# Designing a nanobody against a SPOR domain-containing protein

The target is a SPOR domain-containing protein from Bacteroidota: MKIIQHALFSLFVVGACYAQQLPLATKDPLIYKGCVDSACALEISFASIGSGIDGTCYVKIEHYLQKKQLKYTAKSIGREGETRLCILQMPQSKKHKHQIIKDLRKILSQGQWVSMNVP

The starting nanobody, numbered sequentially along its chain, is: QVQLVETGGGLVQPGGSLKLSCAASGSVSSIFRMGWYRQAPGKQRELVATMLRTGATDSEDSVKGRFTISRDNAKNTVYLQMNSLKPEDTAVYYCNALILGYESEDYWGQGTQVTVSS

Predicted complex (target, then binder):
């Protein structure tokens, strides 16, 4: 029961975030409001259209994160190169955090099948 | 599980050229992205150029137009062609490989020295 309930709570939280990521419910179609992995302050997802991810957008996002010295991890979420970046920490300053999100949004707006998940 | 060996560093005059090589061995089919980083004395390591498995590339603004990343898949080797070298390019150059999985892993070479000096 504890293992099943813990797994169900985790799946429910992920499921709830998944359902809450409806594009029509947000004012910004590149940004999904929902649950983010508890280890992540922000997530960026790269989906595939059958020929892989938008690699140009990916390298630009990765370059930005490294230039800003933001710690992140990357993981595979599918068979076609689908990738999720987990930004581990954001600046404590709300002003600096807002600027980073704005910069990331600008880069993502130039890409295809890319999105940002904000807690 | 991946080993990276950089070669091609050396001493060169300003305006000169060098071509760095990074040979990968081990679980090379798992490599998602390779990159070149550099670190000058007393400075933090900085990104120079990256290349995804798909061929997509990016590079730091200060080296755009002068440095080109390329690869030879048959040799599992990436290259950094460095042209119009400047004294500020003096650094140890490191190759990096990212293996993507449910826990991604970074692997680093030991570095090769590039010195641009009269």
């Amino acid at each position: 029961m504890k293992i099943i309930q813990h797994a169900l709570f985790s799946l429910f939280v992920v499921g709830a975030c998944y359902a809450q990521q409806l594009p029509l419910a947000t004012k910004d179609p590149l940004i999904y409001k929902g649950c983010v992995d508890s280890a992540c302050a922000l997530e960026i997802s790269f989906a595939s259209i059958g020929s892989g991810i938008d690699g140009t957008c990916y390298v630009k996002i990765e370059h930005y994160l490294q230039k800003k010295q933001l710690k992140y991890t990357a993981k595979s979420i599918g068979r076609e190169g689908e990738t999720r970046l987990c930004i581990l920490q954001m600046p404590q300053s709300k002003k600096h955090k807002h600027q980073i999100i704005k910069d990331l949004r600008k880069i993502l707006s130039q890409g295809q099948w890319v999105s940002m998940n904000v807690p | 599980q991946v080993q990276l060996v950089e070669t091609g560093g050396g001493l060169v005059q300003p305006g000169g050229s060098l071509k760095l090589s990074c040979a990968a061995s081990g679980s090379v089919s798992s490599i998602f992205r390779m990159g070149w980083y550099r670190q000058a004395p007393g400075k933090q390591r900085e990104l120079v150029a990256t290349m995804l498995r798909t061929g997509a590339t990016d590079s730091e603004d200060s080296v755009k137009g002068r440095f080109t990343i390329s690869r030879d898949n048959a040799k599992n080797t990436v290259y950094l062609q460095m042209n119009s070298l400047k004294p500020e390019d003096t650094a140890v150059y490191y190759c990096n490989a990212l293996i993507l999985g449910y826990e991604s892993e970074d692997y680093w070479g030991q570095g090769t020295q590039v010195t641009v000096s009269s």

All structures and binding effects described here are computed, and none has been measured.

## CDR2 and CDR1

The first edit, S to L at position 59, is predicted to leave the binder about as potent as before. Either side chain only grazes target H63 from CDR2. New packing of binder F32 on target I53 and binder T50 on target V59 brings no clear benefit, so the starting sequence remains the working design.

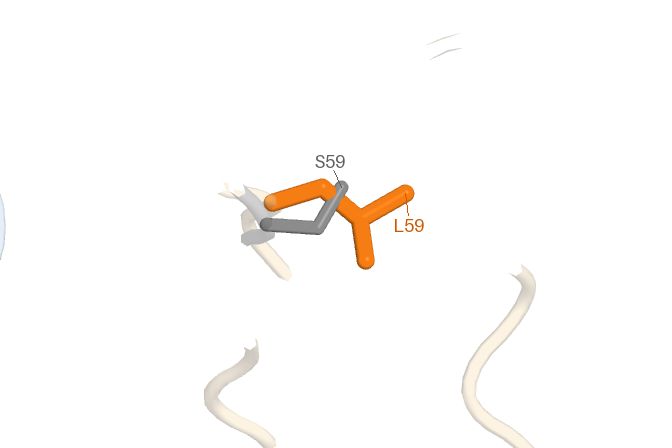
S to L at position 59, old side chain gray and new orange, with no target residue (otherwise blue) near enough to draw. Dashes in these pictures mark polar contacts in a single prediction; the text counts only contacts that most of the models share.

Should the binder carry L to S at position 52 and T to V at position 57, its predicted affinity will fall sharply. Binder L52 rests against target G55, Y58 and V59, while T57 only brushes V59. The variant cannot be placed reliably and is dropped. Losing leucine's hydrophobic cover over the helix is the likelier cause, though neither edit is tested alone.

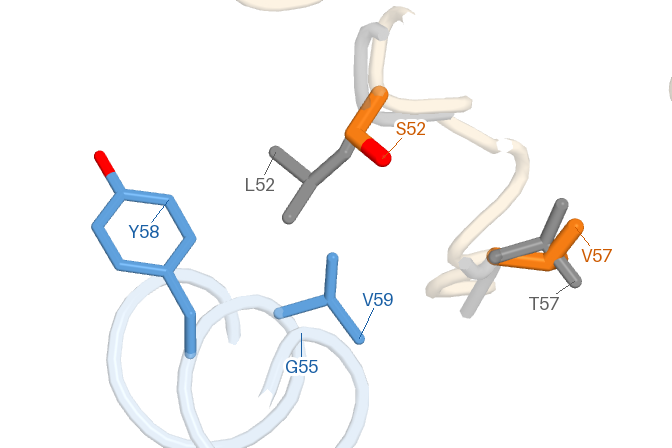
L to S at position 52 and T to V at position 57, laid onto the earlier pose beside target G55, Y58 and V59.

There is reason to expect that V to T at position 28 makes binding neither stronger nor weaker. Neither residue holds a steady contact with the target from this CDR1 site, and valine stays.

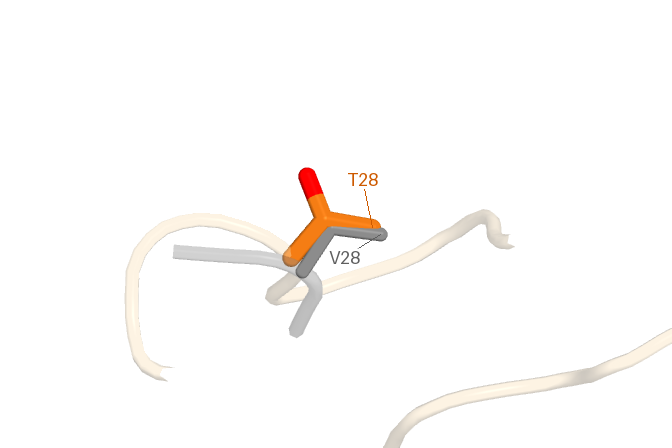
V to T at position 28, with no target residue close enough to show.

## The target's strand and helix

S to G at position 104 renders the binder less potent in the model. In CDR3, S104 hydrogen bonds to the backbone of target A74, on a strand. Glycine has no hydroxyl and makes a loop more flexible, which may explain why the pose becomes uncertain. Serine is retained.

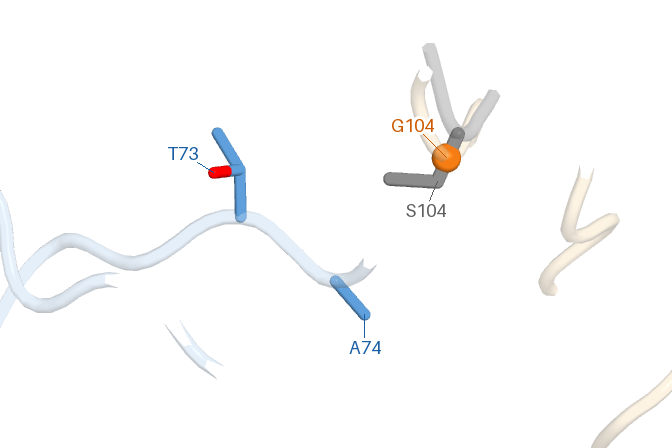
S to G at position 104, with target T73 and A74.

With A to W at position 56 and L to Y at position 98, computed affinity falls steeply. Binder A56 sits against target G55 on the helix, and L98 lightly touches target Y58 and E62. Both replacements are bulkier and could crowd the interface. No dependable pose emerges, and neither edit is kept.

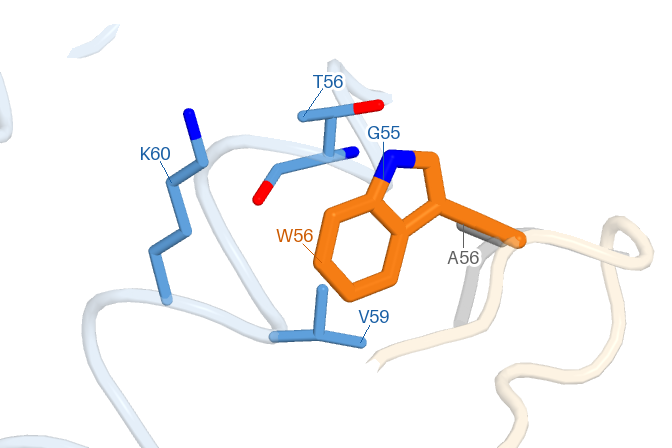
A to W at position 56, overlaid on the earlier pose with target G55, T56, V59 and K60.

There is reason to expect that T to D at position 54 makes binding much stronger. Binder T54 has no stable contact, whereas D54 grazes target I53 and G55, and binder A56 gains packing on target V59. A negative charge near the start of a helix can be favorable, but these light contacts alone do not explain so large a gain. D54 joins the working design.

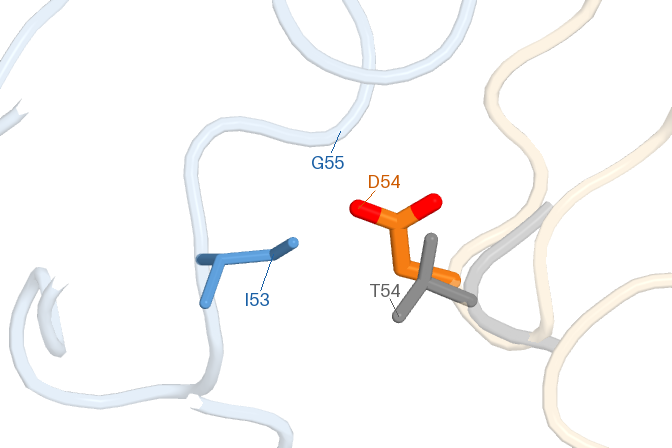
T to D at position 54, with target I53 and G55.

## CDR3 and the neighboring loops

G to T at position 101 with E to K at position 105 leaves predicted potency about the same. Binder residue 101 keeps its hydrogen bond to target S76, a link between backbones that needs no particular side chain. Residue 105 finds no steady partner with either charge. Although binder L100 adds packing on target K75, the pair is not adopted.

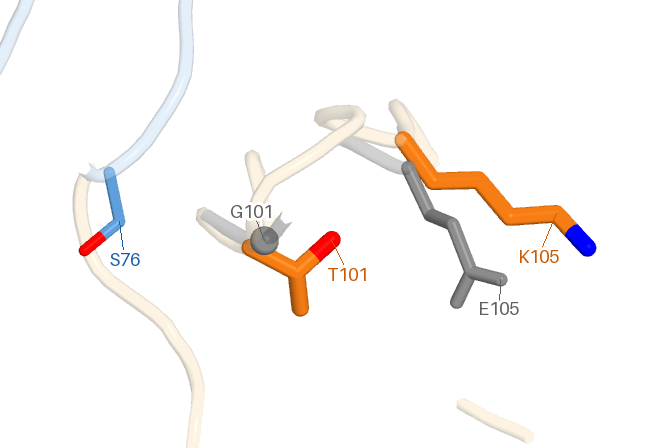
G to T at position 101 and E to K at position 105, with target S76.

Should the binder carry T to S at position 57 and L to R at position 100, its affinity is expected to fall. Binder residue 57 still skims target V59, but A56 loses its packing there. Where L100 lies on target A74 and T83, R100 lies on S76 and G81, suggesting that the long, charged chain fits leucine's site poorly. The working design is unchanged.

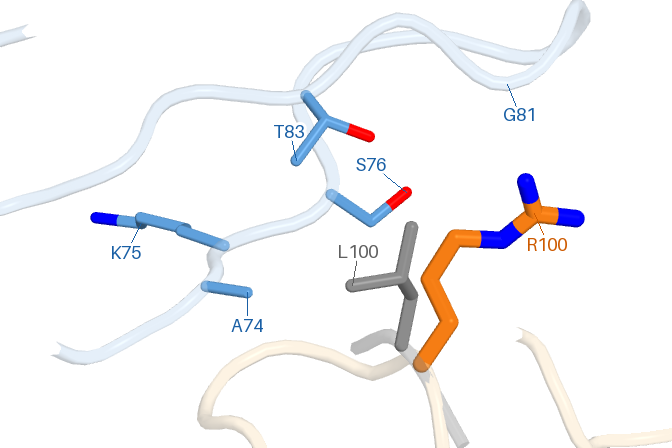
L to R at position 100, with target A74, K75, S76, G81 and T83.

F to N at position 32 with D to Y at position 58 is expected to make binding far weaker. Binder F32 leans on target Y58, while binder D58 meets target V59 and hydrogen bonds to H63. The variant has no trustworthy pose and is set aside. Lost aromatic packing, added bulk against the helix, or both could be responsible.

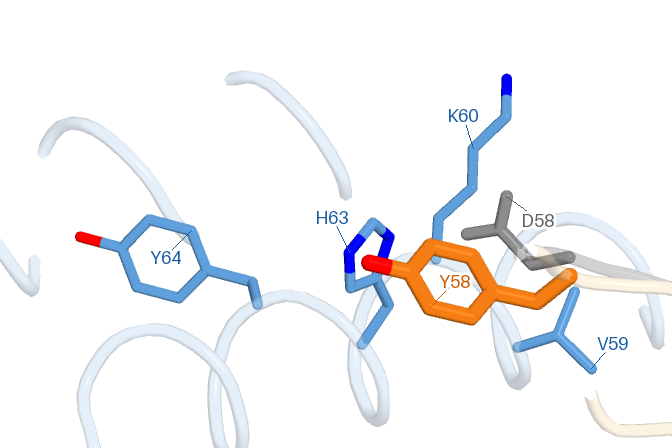
D to Y at position 58, placed on the earlier pose with target V59, K60, H63 and Y64.

F to M at position 32 and L to G at position 100 render the binder much less potent in the prediction. They remove the ring that meets target Y58 and the side chain that covers target A74 and T83. With the pose unresolved, their effects cannot be separated, and both are discarded.

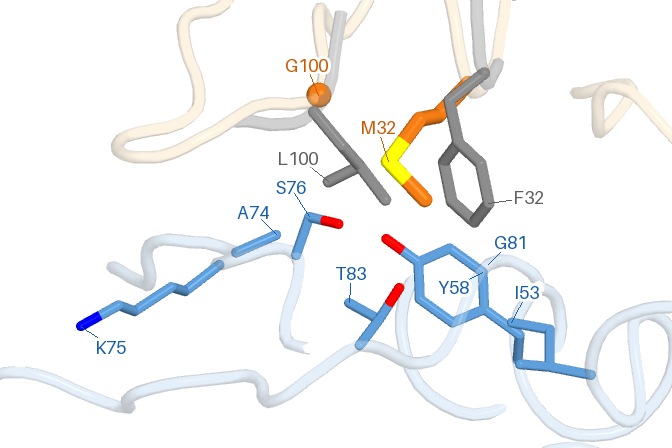
F to M at position 32 and L to G at position 100, with target residues including Y58, A74 and T83.

If the binder carries T to S at position 57 and D to E at position 106, its modelled affinity rises. Binder S57 still only brushes target V59, and residue 106 has no steady contact before or after. The differences lie nearby: target H63 gains a hydrogen bond from binder T50 and now bonds to the backbone of binder D58 instead of its side chain, while A56 loses packing on target V59. This rearrangement may account for the gain, and both edits enter the working design.

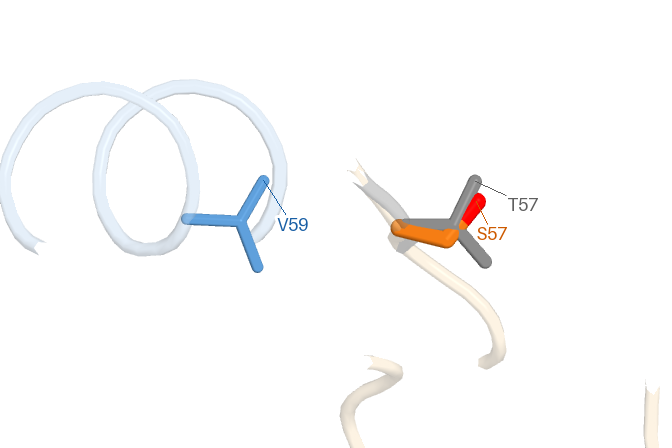
T to S at position 57, with target V59.

## Around target A74 and T83

There is reason to expect that S to N at position 104 makes binding much weaker. Asparagine can form hydrogen bonds, yet the model finds no convincing pose. Taken with the glycine step, this suggests that the backbone of target A74 calls for serine's short hydroxyl group. S104 stays.

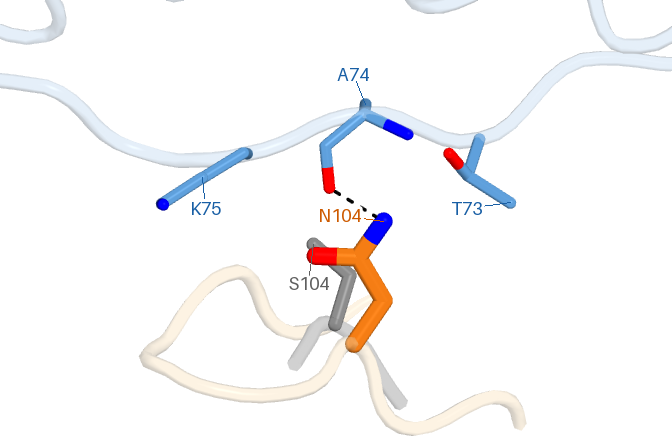
S to N at position 104, with target T73, A74 and K75.

A to Q at position 56 with L to S at position 100 sharply lowers predicted potency. Glutamine puts a longer polar chain where alanine fits against target G55, and serine offers little to replace leucine on target A74 and T83. Either could explain the uncertain placement, and neither is carried forward.

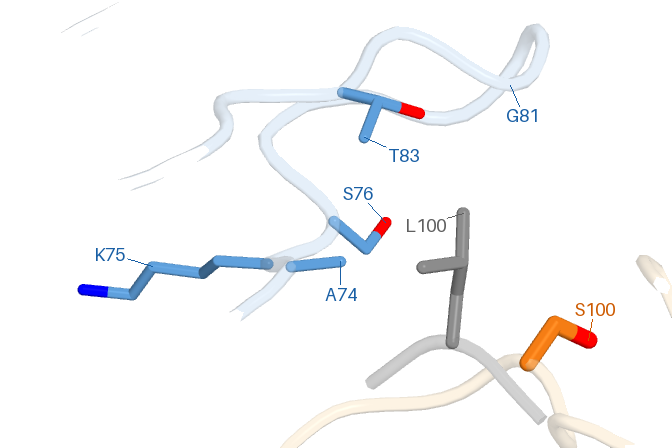
L to S at position 100, laid onto the earlier pose with target A74, K75, S76, G81 and T83.

Should the binder carry L to I at position 98 and L to S at position 100, its computed affinity will drop greatly. Binder L98 only grazes target Y58 and A74, and isoleucine keeps its hydrophobic character, so suspicion falls mainly on losing L100's packing. The variant lacks a reliable pose and is dropped.

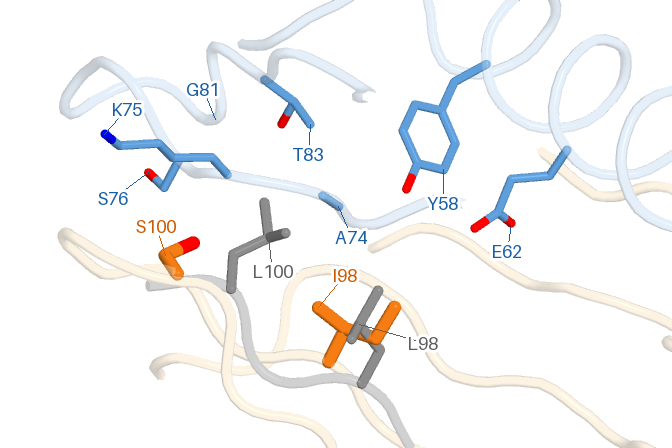
L to I at position 98 and L to S at position 100, with target residues including Y58, E62, A74 and T83.

L to A at position 100 is expected to make binding far weaker. This step isolates the position: shortening the side chain that covers target A74 and T83 is enough to leave the pose in doubt. Being nonpolar apparently does not suffice without leucine's reach, and L100 is retained.

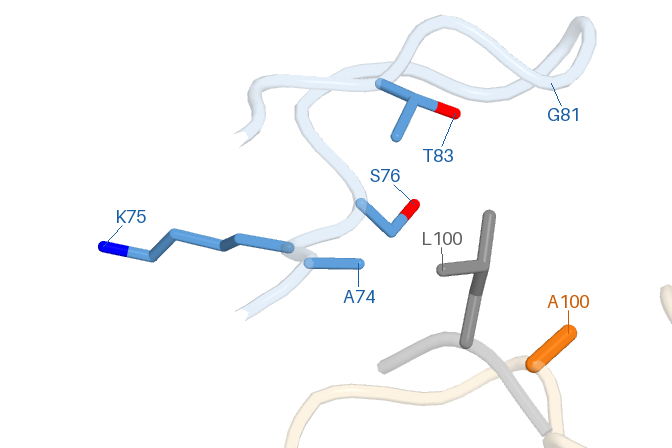
L to A at position 100, overlaid on the earlier pose with target A74, K75, S76, G81 and T83.

## The helix face at target V59 and H63

T to G at position 50 and A to V at position 56 render the binder far less potent in the model. Glycine removes the hydroxyl that bonds to target H63, and valine adds a branch against target G55. No clear pose results, and the pair is rejected. Every enlargement of A56 has fared poorly, but always alongside another edit.

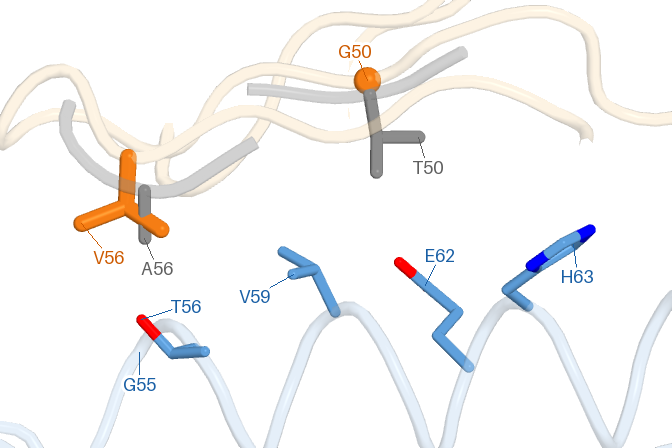
T to G at position 50 and A to V at position 56, with target G55, T56, V59, E62 and H63.

With D to V at position 58 and Y to V at position 102, predicted affinity rises. Binder V58 keeps the packing on target V59 and H63, although the hydrogen bonds from binder residues 50 and 58 to H63 disappear, so a compact nonpolar group may suit this patch. Binder V102 skims target K75, as tyrosine does, and also S76. In the framework, E60 takes over from D61 in a salt bridge to target K67, and L47 loses contact with target Q66. Both edits join the working design, with neither credited alone.

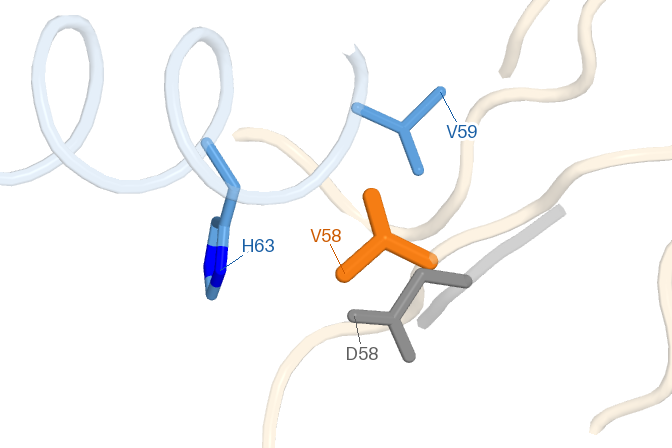
D to V at position 58, with the old binder laid onto the new pose beside target V59 and H63.

## Target S76 and Y58

There is reason to expect that G to Y at position 101 with E to P at position 103 makes binding much weaker. Binder residue 101 loses its backbone hydrogen bond to target S76, while residue 103 has no steady contact in either form. Since threonine preserves that bond, glycine is not essential; tyrosine's bulk or proline's rigidity may distort the loop. Neither is kept.

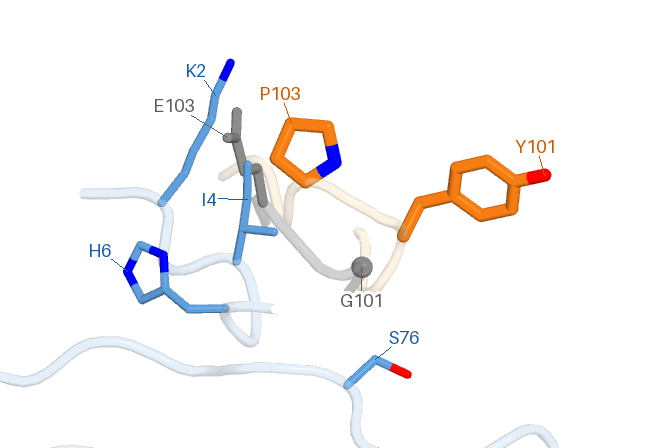
G to Y at position 101 and E to P at position 103, with target K2, I4, H6 and S76.

F to L at position 32 is predicted to render the binder less potent. The pose shifts, with L32 meeting target G81 instead of Y58. Binder R33 gains packing and a hydrogen bond with target Y58, and Q44 reaches target K71, but framework Y37 and L47 lose their holds on target Q66 and H63. The aromatic ring seems to keep the wider interface aligned, and F32 stays.

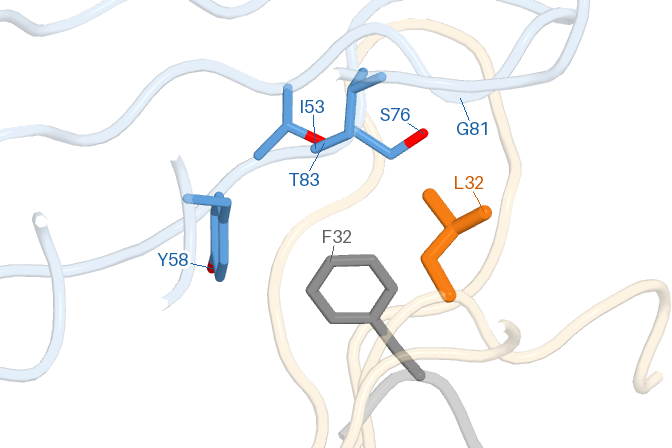
F to L at position 32, with target I53, Y58, S76, G81 and T83.

## The whole interface

The best design carries D54, S57, V58, V102 and E106 and is predicted to bind far more strongly than the start: QVQLVETGGGLVQPGGSLKLSCAASGSVSSIFRMGWYRQAPGKQRELVATMLRDGASVSEDSVKGRFTISRDNAKNTVYLQMNSLKPEDTAVYYCNALILGVESEEYWGQGTQVTVSS

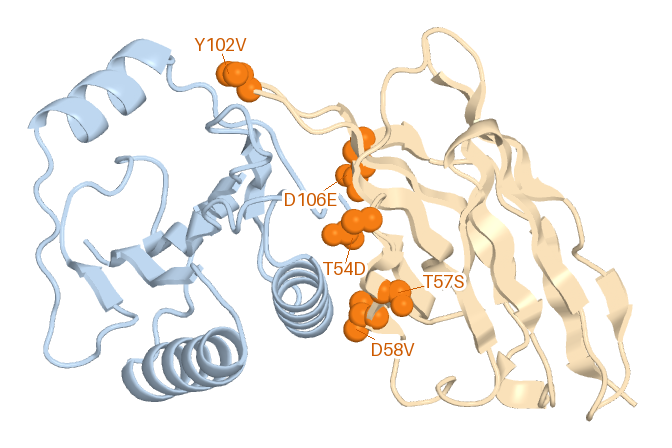
The final complex, target pale blue and binder pale orange, with side chains that differ from the start as orange spheres.

Along the target's helix, the predictions favor aromatic F32 against target Y58, hydrophobic L52 over target G55, Y58 and V59, and probably a small residue at binder position 56 and a compact nonpolar one at 58. Aspartate at binder position 54 gives the clearest gain from a single edit. Binder R33 pairs with target E62, Y37 with Q66, L47 with H63, and E60 with H63 and K67, though none of these binder residues is tested by an edit.

Along the strand, they favor leucine at binder position 100 over target A74, K75 and T83, a backbone at 101 able to bond with target S76, and serine at 104 for the backbone of target A74. They argue against shrinking or charging L100, or replacing F32 or S104. Less firmly, because the evidence comes from paired edits, they also disfavor a small polar residue at 52, bulk at 56 or 58, and bulky or rigid residues at 101 and 103.